Interviewer: How does a nanobody grip a helical surface and adjoining loop where charged side chains mingle with greasy ones?

Designer: It has to cover the greasy parts while replacing the hydrogen bonds that buried polar groups lose with water. Here, the structures and every effect on binding are computed and scored by a model, not measured.

Interviewer: The target is a bacterial GatB/YqeY domain-containing protein: MSLQSKISEDVKNALRNQEKLKLSVLRMLLASIKNRIIELKNKELPDEQIVAVIGSEIKKRRDAVYEFEKVGRQDAADAEKDEISILMDYMPAQLTEDQIISLIDNTISELSIESIKDLGKLMKSLMPKTRGKADGALVSKLVRKKLDNL

The starting nanobody, numbered sequentially along its chain, is: QVQLQESGGGLVQPGGSLRLSCAASGLTSSRHLIGWFRQAPGKEREFVAMIGWSGVNTDYADSVKGRFTISRDNGKNTVYLQMDSLKPEDTAVYYCAAPRDIYTFTPAEENFKSWGQGTQVTVSS

Predicted complex (target, then binder):
């Protein structure tokens, strides 16, 4: 079952079970997903792009938490945290740095990567394996570090 | 601060089952993911399983996948680890843990700040 289908099913369940906050958050998330589909002129998004949308929505709320706590608005900060907790239910487990390094090493071996000139080839193979599970900037940094030491 | 209390450990024969419980309490308790870790004698503590707030998002270590099931009852603020088909290699102290914050779903031990005291599971050979 795709992540989009899971979210859509959970909207129906939240409505049936009268879970107001979950319903509100998931409807907002579906709207953001649909806007992204329209931008790309697709029928649906791959799961890794849906995870990127979820990550963006979490970041907005994390920033709001910081601002509300800074000015002593703890009730507002807690409301944002409740929304984050709902969104986090749809995020896959994130890769550790060691796991990212292992993926890089395995992919270098699979593709017989020998130098920095193969950076694009390596990143293209890694992207599907790391999108949604790792920070792209961290992956790029670790790849460059690894290739510089070949 | 989240307070965590494990229970349900004990001695069991290979192939047997146990259910561990992790009761959570505290001011920020009910919206955090909960993880289970274990530490065998002379080894580093390792990830076992974790579960998000609603019970939808779960992750398992490869060594326990298909044998262990994590679940939660938010009405009781309790997370359960059902352990089936137990092996001598599963012998360890089992800890439940809660992360420092709610922003990351990761099996990384360093993300977990609040820990229970542990419960011993022994699978006799």

The first step is R31N+W53R+V56E+T104M. What happens?

Designer: The start, our initial reference, has no reliable pose, so its contacts are unknown. Predicted affinity falls. The variant has no dependable pose either, so contacts cannot explain why.

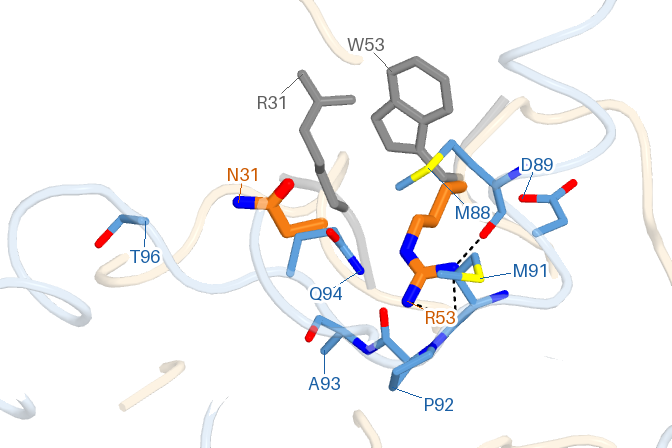
W53R and R31N near target Asp89 and Pro92, the old binder laid onto the new pose, with old side chains gray, new ones orange and target residues blue. In every panel, a dashed line is a polar contact in that particular model; only those that persist from model to model count as bonds in the text.

Interviewer: From the same start, what about L33F+W53S+S54R+T106N?

Designer: Predicted affinity rises sharply, and this becomes the reference. A pose emerges in which Ser53 and Arg54, in the binder's CDR2 loop, hydrogen-bond to target Ser85 and Asp89, with the arginine also lying against target Ile86. In CDR3, Asn106 meets target Gln94, while binder Phe33 makes no lasting contact. A small hydroxyl plausibly suits the aspartate better than bulky tryptophan, but no swap can take sole credit.

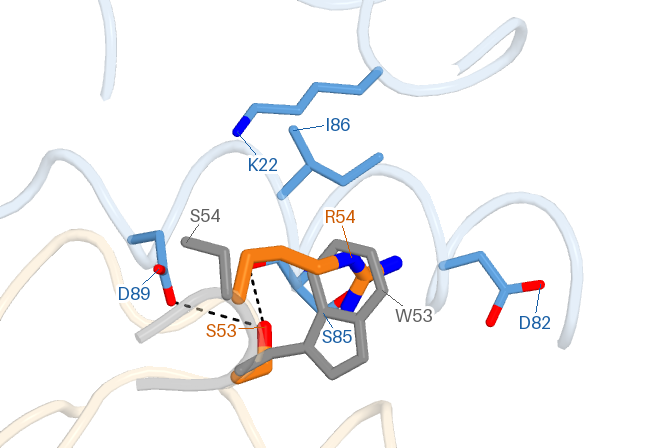
W53S and S54R beside target Ser85, Ile86 and Asp89.

Interviewer: And R54K+G55K+I102F+Y103R?

Designer: Binder Arg54 holds the contacts just described, Gly55 bonds through its backbone to target Asp89, and binder Ile102 and Tyr103 cover target Ile84, touching Lys81 and Arg62 respectively. The variant is far inferior by the score, and its placement becomes uncertain. Added positive charge near those basic target residues may contribute.

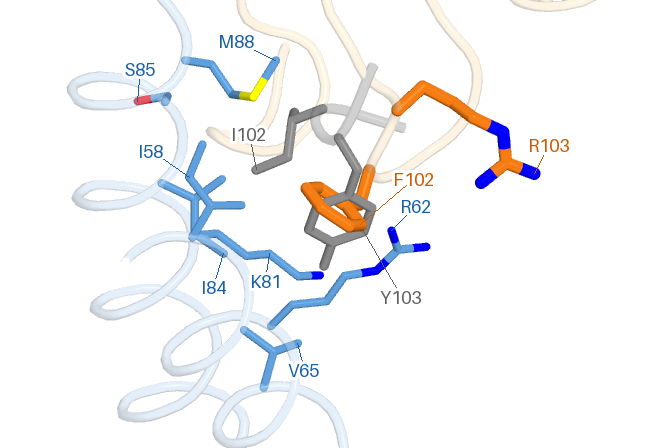
Y103R and I102F near target Arg62, Lys81 and Ile84, laid onto the earlier pose.

Interviewer: What does N57F do alone?

Designer: Binder Asn57 hydrogen-bonds to the target backbone at Met88, Asp89 and Met91. Predicted affinity decreases steeply, with no trustworthy pose left. A phenyl ring cannot replace an amide's hydrogen bonds, which is the likely problem.

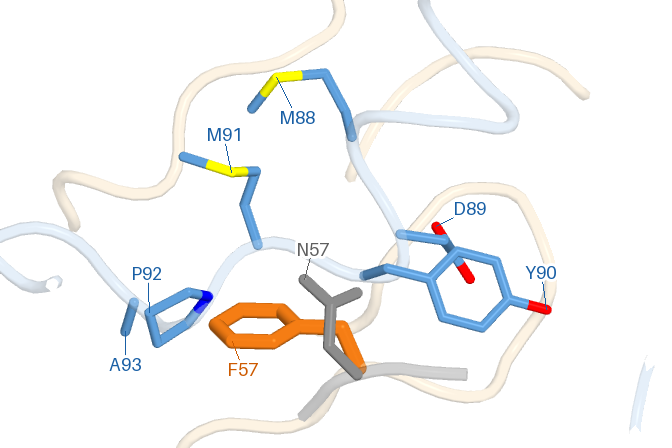
N57F near target Met88, Asp89 and Met91, laid onto the earlier pose.

Interviewer: How about N106Y?

Designer: Binder Asn106 rests against target Gln94. Predicted affinity falls a long way, and the binder has no settled position. Tyrosine may be too large to sit beside this target loop.

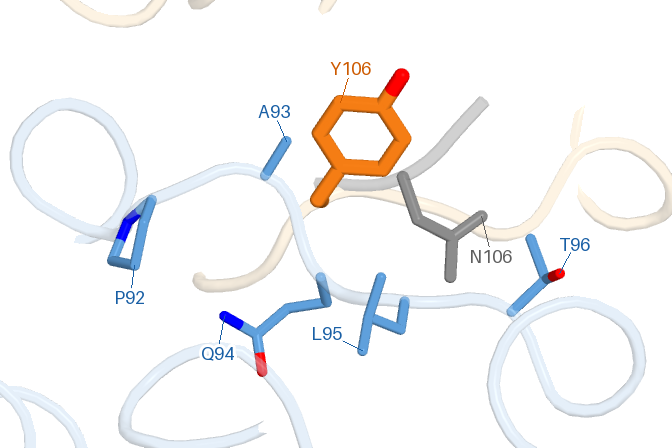
N106Y near target Gln94 and Thr96, laid onto the earlier pose.

Interviewer: And G52T?

Designer: Binder Gly52 only grazes target Asp89. Predicted affinity increases, and the swap joins the reference. Thr52 presses against that aspartate and hydrogen-bonds to it. Binder Asn57 loses its packing there, while binder Phe105 gains contact with target Pro92. Threonine seems to fill a small gap with a suitable polar partner.

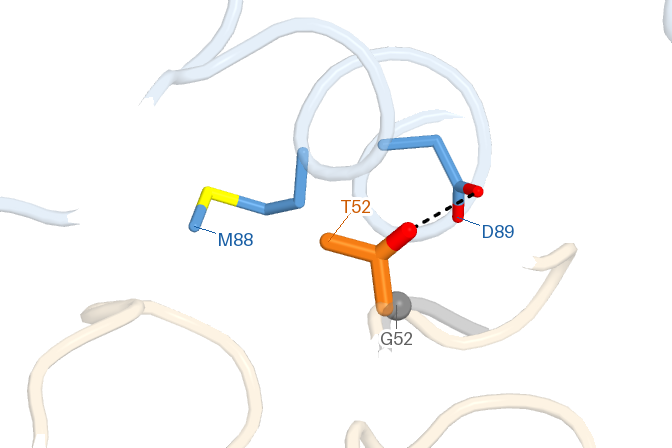
G52T beside target Met88 and Asp89.

Interviewer: What about F105Y?

Designer: Binder Phe105 lies on target Pro92 and Ala93 and pairs backbones with target Gln94. Predicted affinity is essentially unchanged, so the reference stays. Tyrosine keeps those contacts, although binder Met50 and Asp59 leave target Ala93, and binder Arg54 stops packing against target Asp89. The added hydroxyl apparently offers no net benefit.

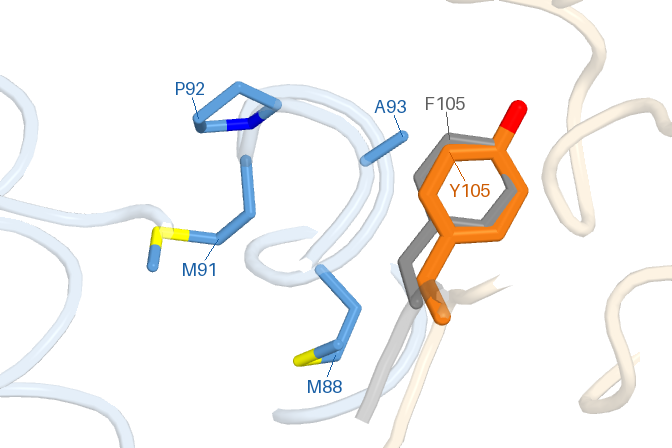
F105Y beside target Pro92 and Ala93.

Interviewer: Then S29F+I34M+S53W+R54T?

Designer: Binder Ser29 and Ile34 have no persistent target contact, whereas Ser53 and Arg54 bond to target Ser85 and Asp89. This design is much inferior by the score. Trp53 and Thr54 still bond to the aspartate, but the hydrogen bonds to target Ser85 and the contact with Ile86 disappear. Those losses are plausible causes, though the swaps come together.

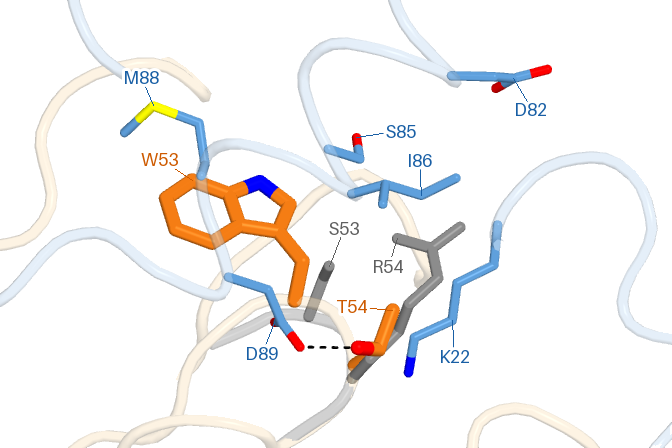
R54T and S53W near target Ser85, Ile86 and Asp89.

Interviewer: How does R31G+G55N+D59L+F105D fare?

Designer: Binder Arg31 forms a salt bridge with target Asp82, bonds to the backbone of Asp78, and touches Lys81 and Ser85. Binder Gly55 bonds to target Asp89, while binder Asp59 and Phe105 share target Ala93. Predicted affinity decreases greatly, and no reliable pose remains. Removing the salt bridge and putting a charge on a nonpolar patch could both hurt.

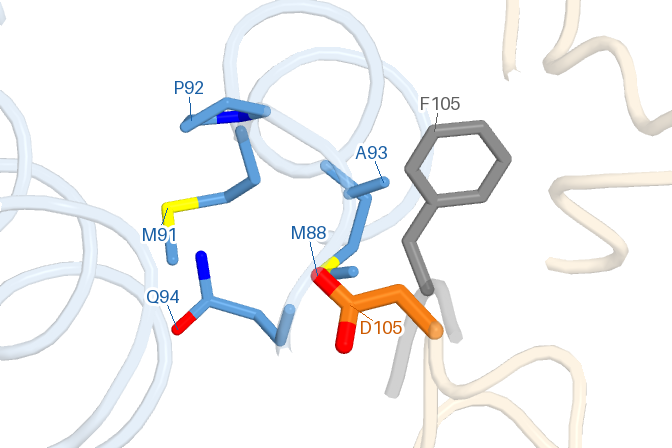
F105D near target Pro92, Ala93 and Gln94, laid onto the earlier pose.

Interviewer: And S29F by itself?

Designer: Binder Ser29 has no regular partner on the target. Predicted affinity holds about level, and the reference is kept. Phe29 finds no partner either, suggesting that the earlier drop involving this swap comes from its companions.

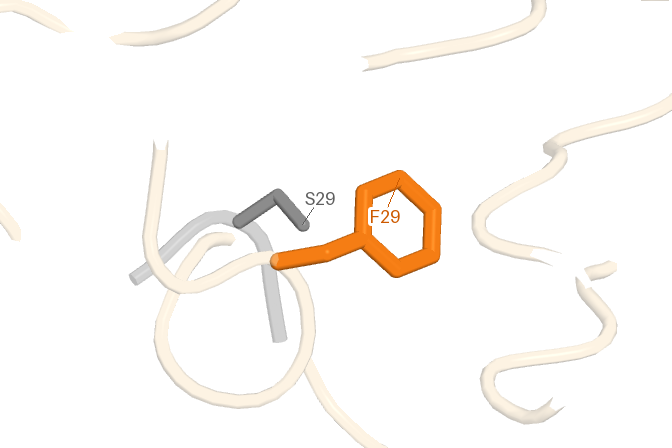
S29F, with no target residue close enough to draw.

Interviewer: What of T52N+V56L+F105L+P107R?

Designer: Binder Thr52 and Val56 bond to target Asp89, with the valine also touching Tyr90. Binder Phe105 covers target Pro92 and Ala93, and binder Pro107 meets target Thr96. Predicted affinity falls heavily. Asn52 bonds to the aspartate's backbone instead, and Leu56 keeps the packing without the hydrogen bond. Leu105 shifts to target Met88, Met91 and Gln94, and binder Arg107 reaches target Gln99. Binder Ser53 and Arg54 each lose a hydrogen bond too, so a loosened CDR2 network may be responsible.

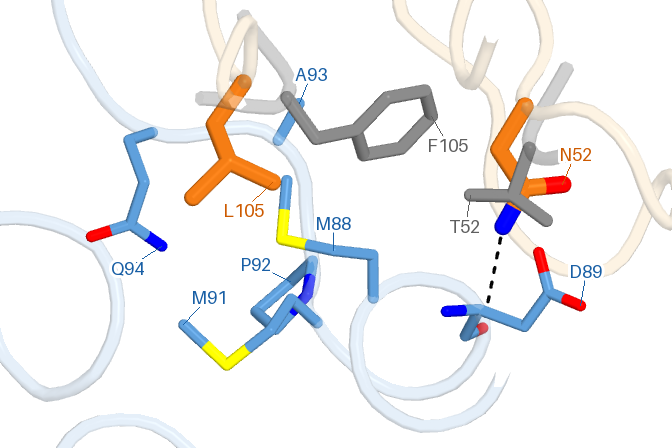
F105L and T52N near target Asp89, Pro92 and Gln94.

Interviewer: And N57S+D59T+I102V+A108R?

Designer: In order, the old residues contact the target at the Asp89 and Met91 backbone, at Ala93, at Lys81 and Ile84, and at Thr96. By the score the variant is far inferior, and it cannot be placed with confidence. Shorter side chains may fail to reach their partners, or arginine may crowd the loop.

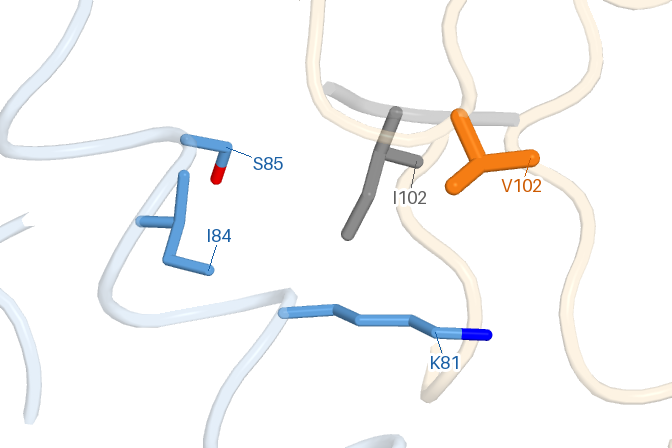
I102V near target Lys81, Ile84 and Ser85.

Interviewer: What happens with S53V?

Designer: Binder Ser53 hydrogen-bonds to target Asp89 and the backbone of Ser85. Predicted affinity decreases sharply. Valine merely leans on that serine. Binder Arg54 gains a salt bridge to target Asp89, but loses its bond to Ser85 and approaches the target's positive Lys22. The hydroxyl, which tryptophan also lacks, probably organizes this loop.

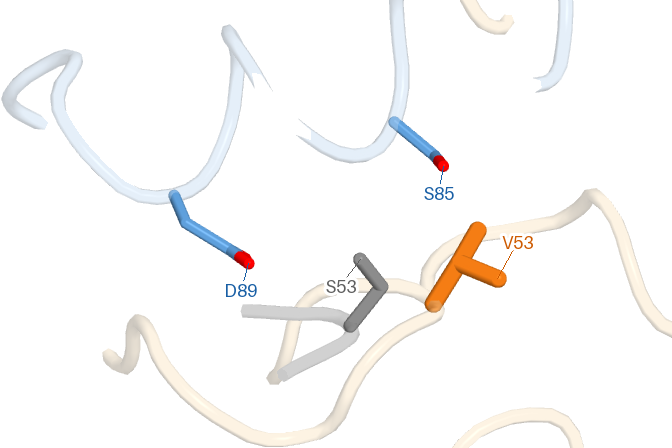
S53V beside target Ser85 and Asp89.

Interviewer: And T52Y?

Designer: Binder Thr52 touches and bonds to target Asp89. Predicted affinity falls steeply, and the pose becomes unreliable. Tyrosine has a hydroxyl too, but its ring probably overfills the space.

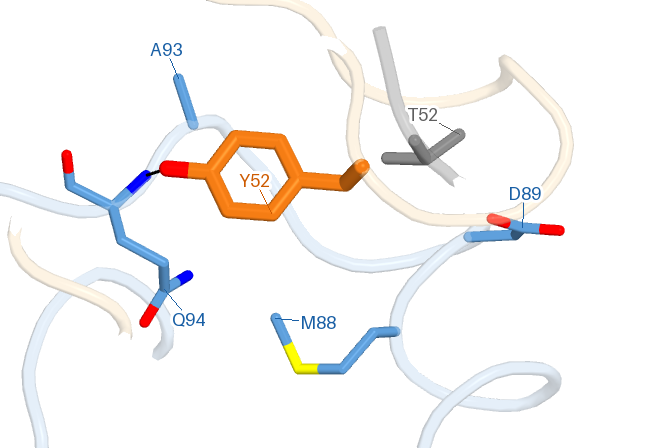
T52Y near target Met88, Asp89 and Ala93.

Interviewer: What about R54S?

Designer: Binder Arg54 bonds to target Ser85 and Asp89 and lies along Ile86. There is a large decrease in predicted affinity. Serine bonds only to the aspartate, and binder Ser53 loses its backbone bond there. Arginine's reach seems to matter, consistent with the threonine variant; lysine appears only alongside other swaps, so it cannot be judged.

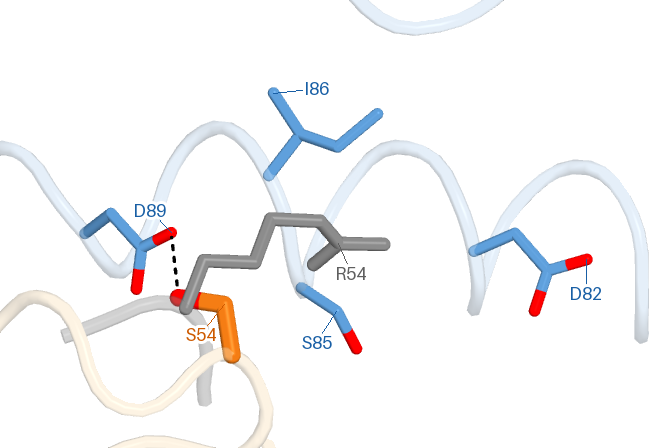
R54S near target Ser85, Ile86 and Asp89.

Interviewer: Which design is best overall?

Designer: The one carrying L33F+G52T+W53S+S54R+T106N. It is far superior to the start by the score, although its predicted interface is only moderately confident.

Its sequence is: QVQLQESGGGLVQPGGSLRLSCAASGLTSSRHFIGWFRQAPGKEREFVAMITSRGVNTDYADSVKGRFTISRDNGKNTVYLQMDSLKPEDTAVYYCAAPRDIYTFNPAEENFKSWGQGTQVTVSS

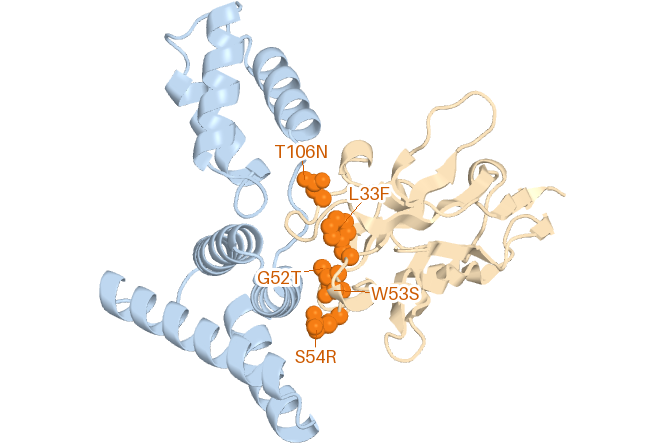
The whole final complex, with the target pale blue, the binder pale orange and side chains that differ from the start as orange spheres.

Interviewer: So what does this target want from a binder?

Designer: The predictions favor a CDR2 that surrounds target Asp89 with backbone and side-chain hydrogen bonds. On the binder, that means small hydroxyl residues, Thr52 and Ser53, a long Arg54 reaching target Ser85 and Ile86, and an amide at binder position 57 for the target backbone.

In CDR3, they favor a compact Asn106 and accept phenylalanine or tyrosine at 105, over target Pro92 and Ala93. Binder Arg31 pairs with target Asp82, and binder Ile102 and Tyr103 cover target Ile84, though no step isolates their worth.

The swaps to avoid, by these predictions, are aromatic rings at binder positions 52, 57 and 106, loss of the hydroxyl at 53, and a short side chain at 54.